Engineer: A loop glutamate stands out at this site on the target, limonene-1,2-epoxide hydrolase, and our binder is a nanobody.

The target sequence is: MTRPVDPDQIVRDFSAAWGRADLDYIMDAFAEDAVYHNMPMQPLEGKVAIRAGIEAFLKQSPGGIDFEIVNQVSAGSLVMNERVDTFENEGSKTAAAVAGFFEIDAEGKIKIWRDYFDMGAFQAS

The starting nanobody is: QVQLQESGGGLVQPGGSLRLSCAASGSISIFLANGWYRQPPGKQREWVATISSRGKINYADSVKGRFAISRDNAKNTVYLQMNDLKPEDTAVYYCNALFRLQLSWGQGTQVTVSS

Predicted structure:
Amino acid sequence: MTRPVDPDQIVRDFSAAWGRADLDYIMDAFAEDAVYHNMPMQPLEGKVAIRAGIEAFLKQSPGGIDFEIVNQVSAGSLVMNERVDTFENEGSKTAAAVAGFFEIDAEGKIKIWRDYFDMGAFQAS
Amino acid sequence: QVQLQESGGGLVQPGGSLRLSCAASGSISIFLANGWYRQPPGKQREWVATISSRGKINYADSVKGRFAISRDNAKNTVYLQMNDLKPEDTAVYYCNALFRLQLSWGQGTQVTVSS
Repeated sequence: MTRPVDPDQIVRDFSAAWGRADLDYIMDAFAEDAVYHNMPMQPLEGKVAIRAGIEAFLKQSPGGIDFEIVNQVSAGSLVMNERVDTFENEGSKTAAAVAGFFEIDAEGKIKIWRDYFDMGAFQAS
Repeated sequence: QVQLQESGGGLVQPGGSLRLSCAASGSISIFLANGWYRQPPGKQREWVATISSRGKINYADSVKGRFAISRDNAKNTVYLQMNDLKPEDTAVYYCNALFRLQLSWGQGTQVTVSS
């Protein structure tokens, strides 16, 4: 029996894994040809590039990211959320308002992840 | 889109010096870390140096004492000062920047150390 994919829950579980800095869970959630795109930057294409970025991030912020989902909606394979993302680097905390877009494939993997935000939210005070 | 562009490469004799620049199209204060990497002929890209947003610096053993990484936030530029250059330092040099979970790379600049 094939069970329906639940894109809303997939994104919630994925978000929680970031708070645990669970690299294996996070990487398993991506499709092989996934595209992760922080919209002011160049996209990361494929799990190799995505893993390299996450590993570099976790070296700087070993506690991961707290994704506080303020609102989330889904329609079919698409999920959009409004978040406050918080992480700590070398004793300094950053919190930023982010809007996320996700496309979940038929196997329940993240195929597309785009984050929209104001770059100024990440500047040092 | 924030882009990175290296400059300052060229041909230099052994024992010479070069200063590489990595200019960003936007503020570099948003990056958690900036780095320099190099790809020698026929070899894989290898790490050279990293500077964190708070100024913590690390170098590959092969360049310690000869290379110095720095940031100038006012100019949105990261530098690599390379001294006492050796033929083994011949490579395409790339800068990168870490923003959140994403590494961005420049196009590269050629450094050739030859007699």

What touches what?

Analyst: All structures and binding effects here are computed, with no experimental measurement behind them. Numbering is sequential along each chain, not an antibody scheme. That glutamate, target Glu90, meets CDR2. CDR1 lies against target Phe57, Phe87 and Gln123, while CDR3 reaches in among target Tyr36, Met41, Phe117 and Phe122.

Engineer: What does R54Y do in CDR2?

Analyst: It is predicted to impair binding. Binder Arg54 rests against target Glu90, whereas the tyrosine variant has no reliable placement. Losing a positive charge beside an acid may matter, or the bulky ring may fit poorly.

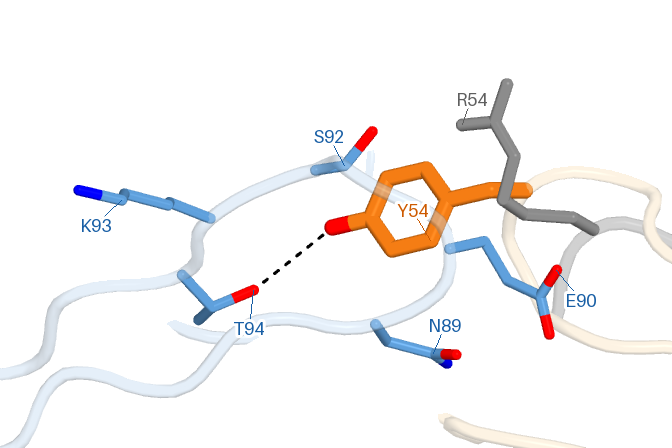
R54Y beside target Asn89, Glu90 and Ser92, with the old side chain gray, the new one orange and the target blue. In every panel, a dashed line is a polar contact in that particular model; the text follows the consensus of the predictions, so the two can differ.

Engineer: And L32Y, in CDR1?

Analyst: Predicted affinity is lower. Binder Leu32 nestles against target Phe57, Gln60, Phe87 and Asn89. Tyrosine keeps the phenylalanines and reaches Phe122, but gives up Gln60 and Asn89, so leucine's shape seems the better match. The starting design remains the running best.

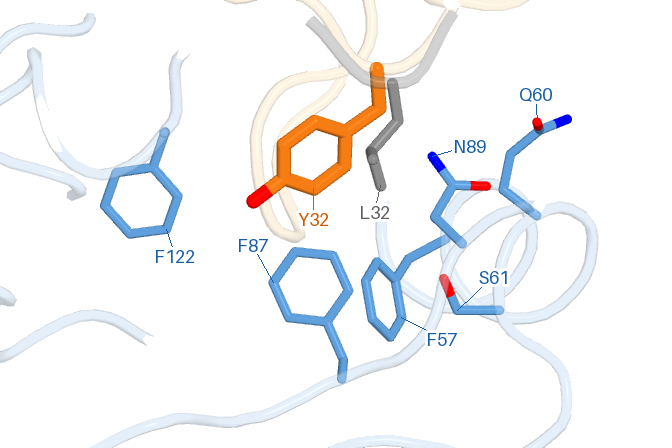
L32Y with target Phe57, Gln60, Phe87, Asn89 and Phe122.

Engineer: How about S52G with R54H, both in CDR2?

Analyst: Computed binding goes up, and this variant becomes the running best. Binder Gly52 gives up serine's hydrogen bond to target Glu90. His54, however, lies against target Glu90 and Ser92, bonding to the former through its backbone and also to the latter. The binder's Leu32 backbone gains a bond to target Asn89. A compact polar ring may suit this loop, though the edits share the credit.

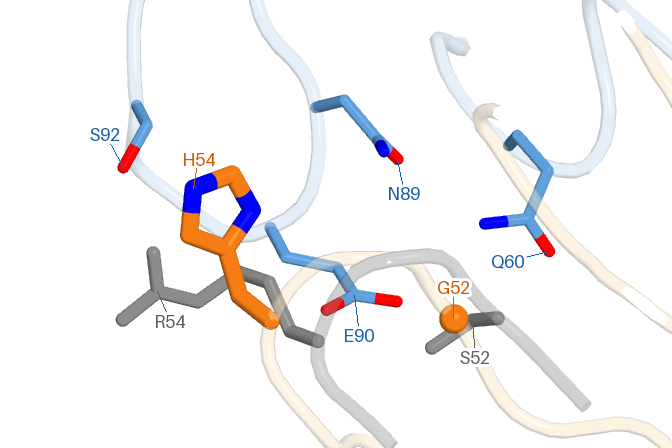
S52G and R54H near target Gln60, Asn89, Glu90 and Ser92.

Engineer: What follows from S27Q in CDR1 plus H54N?

Analyst: Predicted binding is sharply reduced. Binder Gln27 forms a hydrogen bond to target Gln123, which serine only grazes. Asn54 still bonds to target Glu90 but loses Ser92, and the binder's Leu32 backbone lets go of target Asn89. The new bond apparently cannot offset a loosened hold on that loop.

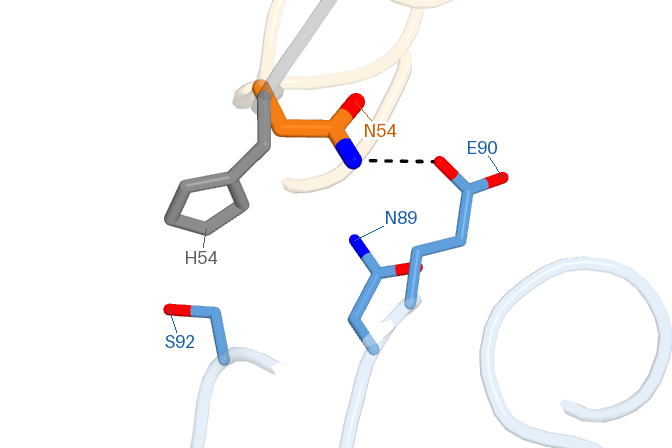
H54N beside target Asn89, Glu90 and Ser92.

Engineer: Take G52R together with L98I in CDR3.

Analyst: That variant is much less likely to bind, by the model, and has no dependable pose. In the running best, binder Gly52 sits near target Gln60 and Glu90, and Leu98 leans on target Ala56 and Gln60. Arginine may crowd the interface, or isoleucine's branch near the backbone may fit badly.

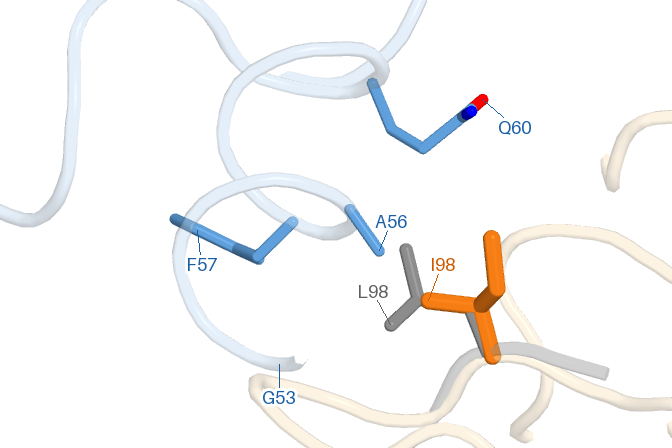
L98I with target Gly53, Ala56, Phe57 and Gln60.

Engineer: And G52R with L98V?

Analyst: Again computed binding goes down steeply, with the placement uncertain. Valine is shorter than binder Leu98 and might fall short of the target helix. Both variants share Arg52, but both also branch early at position 98, so the cause stays open.

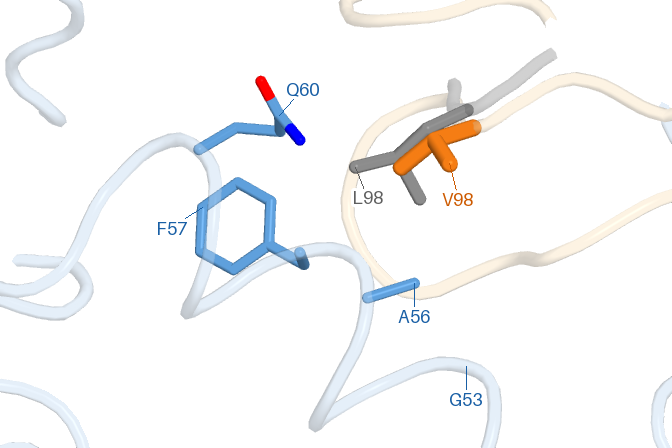
L98V with target Gly53, Ala56, Phe57 and Gln60.

Engineer: What about S29W in CDR1 and S104R in CDR3?

Analyst: Predicted affinity is far lower. Binder Ser29 skims target Phe122, Gln123 and Ala124, and Ser104 skims target Met41. No trustworthy pose emerges with the replacements, so excess bulk, or charge beside a methionine, is only a guess.

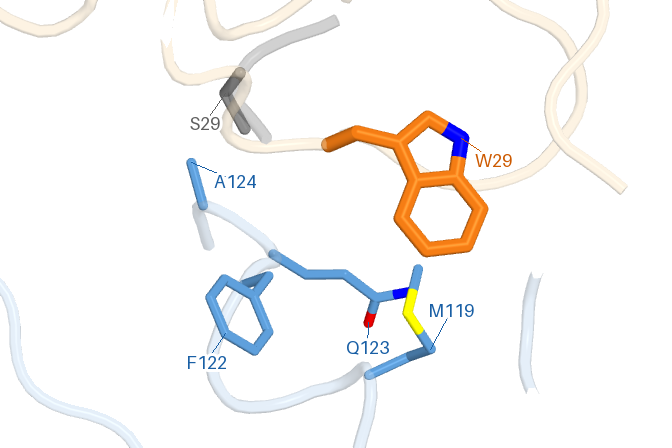
S29W near target Met119, Phe122, Gln123 and Ala124.

Engineer: How do L101I and S104L fare in CDR3?

Analyst: Together they are predicted to improve binding, and both join the running best. Binder Ile101 keeps leucine's contacts with target Trp18, Tyr36, Ile54 and Phe57, and adds Leu44 and Gly53. Leu104 settles against target Met41, which serine hardly reaches. Both plausibly bury more nonpolar surface, though their shares are unknown.

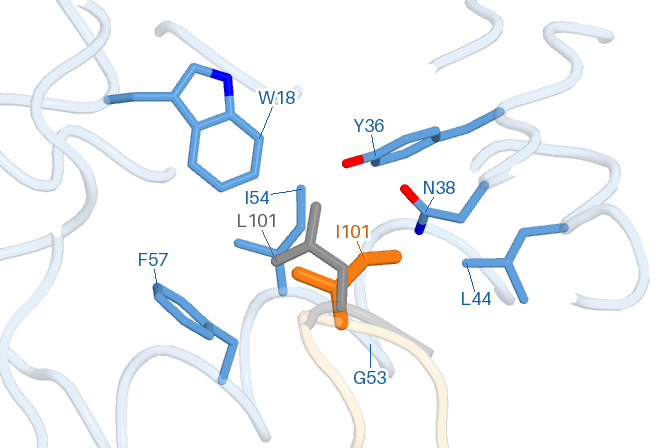
L101I among target Trp18, Tyr36, Leu44, Gly53, Ile54 and Phe57.

Engineer: Staying in CDR3, what of F99Y with L103W?

Analyst: Predicted binding is greatly reduced, and the model cannot place this variant with confidence. Binder Phe99 sits among target Met41, Phe117, Met119 and Phe122, where a hydroxyl might lack a partner. Tryptophan could also be too large where Leu103 meets target Ala56.

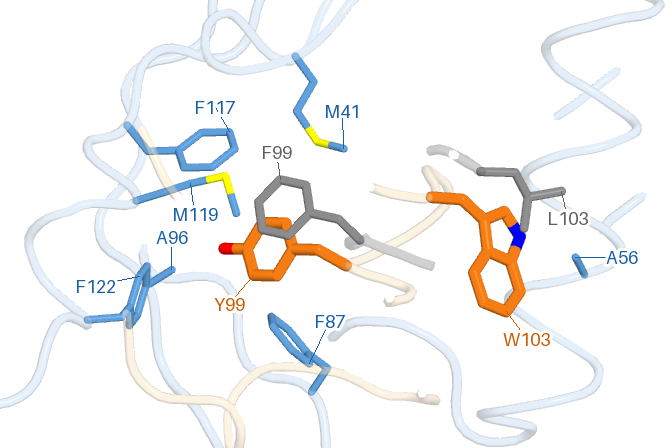
F99Y and L103W with target Met41, Ala56, Phe117, Met119 and Phe122.

Engineer: Suppose the edits are H54S and L104S.

Analyst: Computed binding goes down a long way. Binder Ser54 hydrogen-bonds to target Glu90 but loses histidine's hold on Ser92, and Ser104 largely withdraws from target Met41. The backbone bond between binder Ser29 and target Ala124 also disappears. Smaller side chains probably leave both patches underfilled.

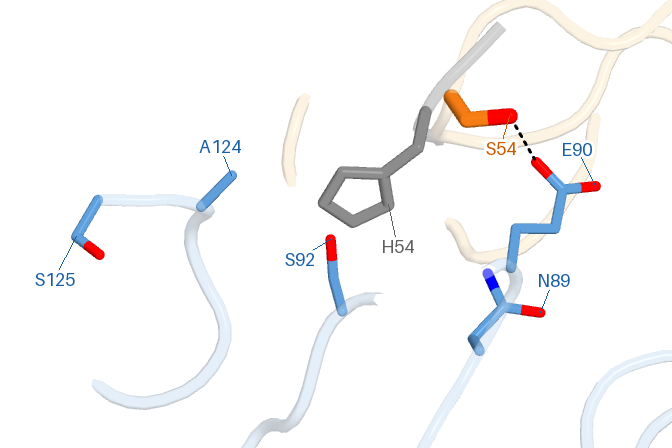
H54S with target Asn89, Glu90, Ser92 and Ala124.

Engineer: What happens with G55N in CDR2 and R100M in CDR3?

Analyst: Predicted binding is essentially unchanged, so the running best stands. Binder position 55 keeps its backbone bond to target Glu90. Arg100 forms salt bridges with target Asp85 and Asp115 and bonds to Asn38, but also lies near the positive Arg83. Methionine instead lodges against target Phe57, Phe87 and Phe122. Nonpolar packing and relief from repulsion may balance the lost salt bridges.

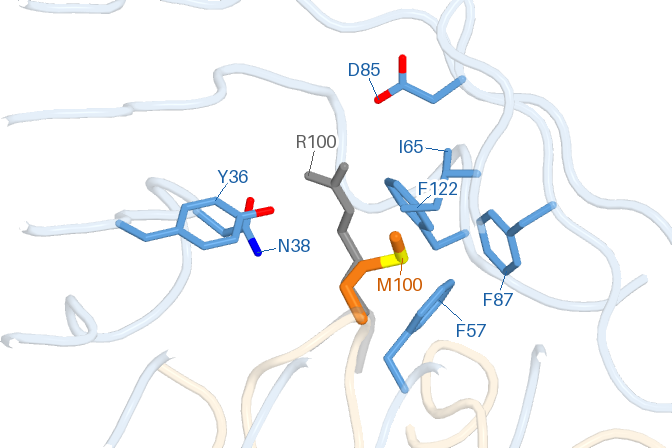
R100M among target Asn38, Phe57, Asp85, Phe87 and Phe122.

Engineer: And G52S paired with L103N?

Analyst: The pair is predicted to impair binding severely. Binder Ser52 regains its hydrogen bond to target Glu90, but Asn103 loses leucine's contact with target Ala56 and finds no stable substitute. Bonds to target Gln42, Asn89 and Ala124 vanish elsewhere, suggesting that the whole binder sits less snugly.

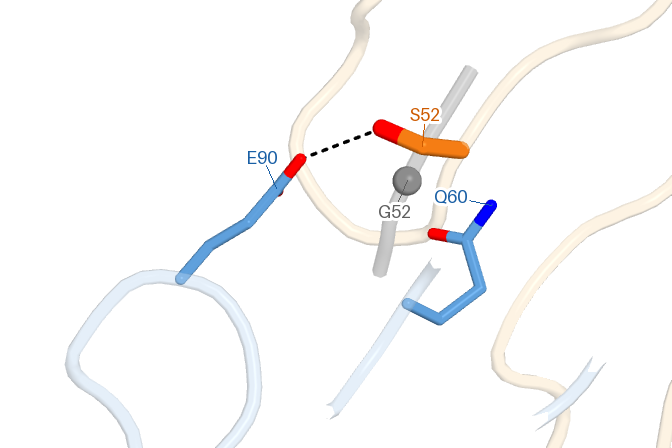
G52S near target Gln60 and Glu90.

Engineer: In CDR1, what do S27N and I30T give?

Analyst: Predicted affinity is lower. Binder Asn27 only brushes target Gln123, as serine does. Thr30 keeps isoleucine's contact with Gln123 and adds target Met119 and Phe122, so the contacts don't explain the drop.

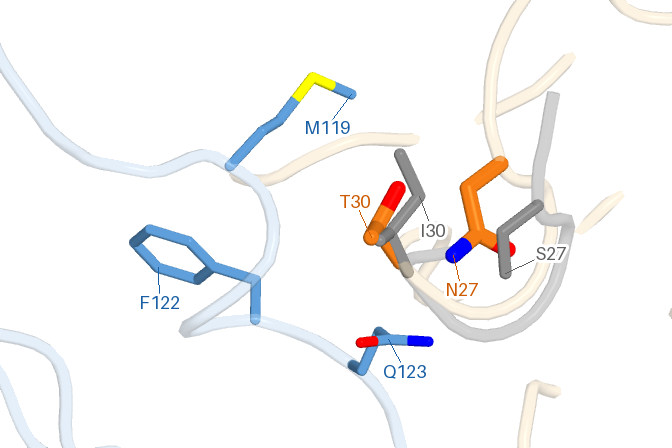
S27N and I30T near target Met119, Phe122 and Gln123.

Engineer: How does L32A do with G55D?

Analyst: By the model, this variant is far less likely to bind. Binder Ala32 keeps the backbone bond to target Asn89 but loses leucine's packing against Phe57, Phe87 and Asn89. Asp55 keeps its backbone bond to target Glu90 while bringing a negative charge close to that acid. A cavity, repulsion or both could be responsible.

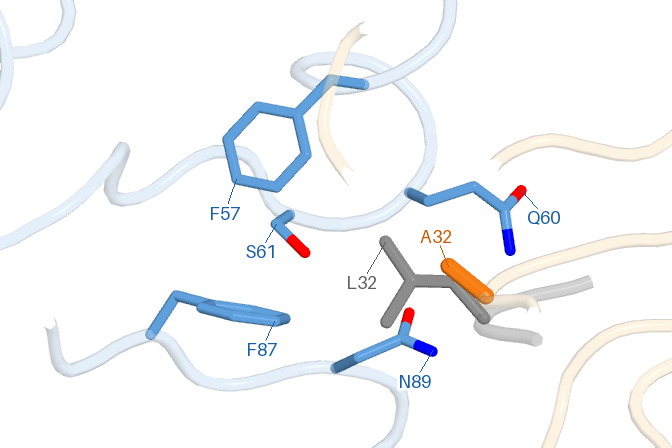
L32A with target Phe57, Gln60, Phe87 and Asn89.

Engineer: What does Q102N do by itself in CDR3?

Analyst: Predicted binding is improved, making this the running best. Like glutamine, binder Asn102 touches target Met41 and bonds to the Gln42 backbone. It loses target Leu44 but gains a hydrogen bond to Asn38, which the shorter amide may be better placed to make. The gain comes even though binder Ile101 slips away from target Trp18.

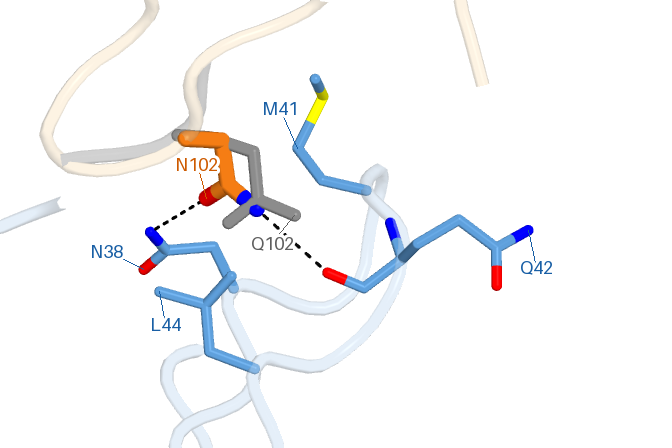
Q102N with target Asn38, Met41, Gln42 and Leu44.

Engineer: And F99L alone?

Analyst: Computed binding goes down. Binder Leu99 still meets target Met41 and Met119 but no longer reaches Phe117 or Phe122, and Leu104 loses Met41. This patch appears to need the ring's size and aromatic packing, beyond mere hydrophobicity.

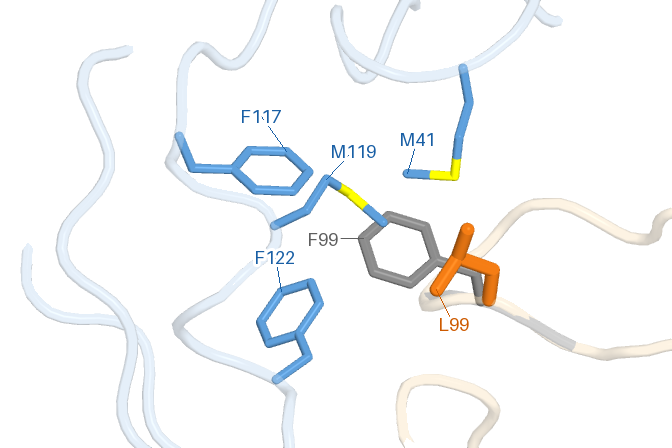
F99L among target Met41, Phe117, Met119 and Phe122.

Engineer: What comes of G52Q with L98Y?

Analyst: Predicted affinity is much lower, with no credible pose. Binder Gly52 now bonds to target Glu90 through its backbone, and Leu98 lies against target Ala56 and Gln60. Either larger side chain might disturb that fit. Every edit at 98 comes with a bigger residue at 52, so their effects cannot be separated.

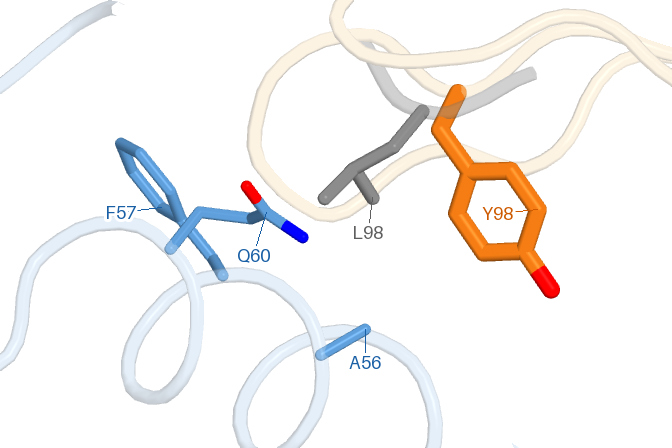
L98Y beside target Ala56, Phe57 and Gln60.

Engineer: What about K56S in CDR2?

Analyst: That edit is predicted to impair binding. Binder Lys56 lies along target Glu90 and bonds to it through the backbone. Serine offers a side-chain hydrogen bond instead, while the binder's Leu32 backbone loses target Asn89. Lysine's length and positive charge probably suit the glutamate better.

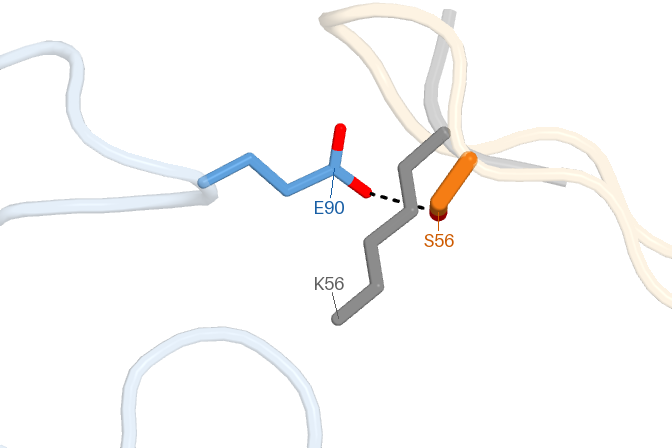
K56S beside target Glu90.

Engineer: Which design comes out on top?

Analyst: The one carrying S52G, R54H, L101I, Q102N and S104L. Its predicted affinity is far higher than the starting design's, and its modelled interface is confident.

Its sequence is: QVQLQESGGGLVQPGGSLRLSCAASGSISIFLANGWYRQPPGKQREWVATIGSHGKINYADSVKGRFAISRDNAKNTVYLQMNDLKPEDTAVYYCNALFRINLLWGQGTQVTVSS

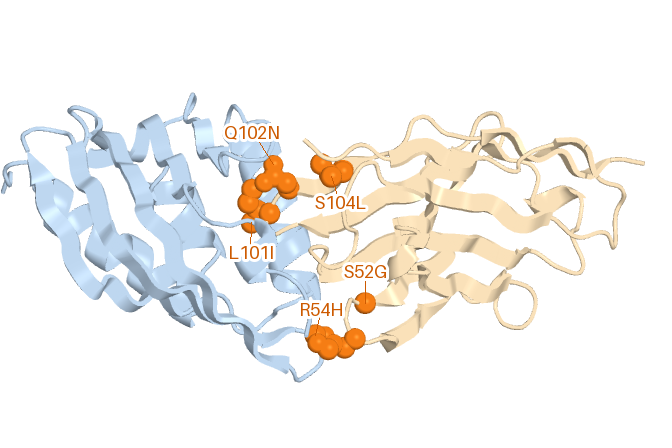
The final complex, with the target pale blue, the binder pale orange and side chains that differ from the start as orange spheres.

Engineer: So what does this target want from a binder?

Analyst: The predictions favor a close nonpolar fit edged with hydrogen bonds. In CDR3, that means binder Phe99 against the target's methionines and phenylalanines, Ile101 beside target Tyr36 and Phe57, and Leu104 on target Met41. A short amide at 102 links target Asn38 and Gln42. Binder Arg100 pairs with target Asp85 and Asp115, although a variant with methionine there does about as well.

In CDR1, they favor leucine at 32 against target Phe57 and Phe87. In CDR2, they favor backbone bonds wrapping target Glu90, with glycine at 52, lysine at 56 and a histidine at 54 that also reaches target Ser92.

Single edits argue against tyrosine at binder positions 32 and 54, leucine at 99 and serine at 56. Paired edits suggest, less firmly, avoiding bulk at 29 and 52, an acid at 55, and replacing the leucines at 98 and 103. An extra hydrogen bond is no guarantee of higher predicted affinity when packing is lost elsewhere.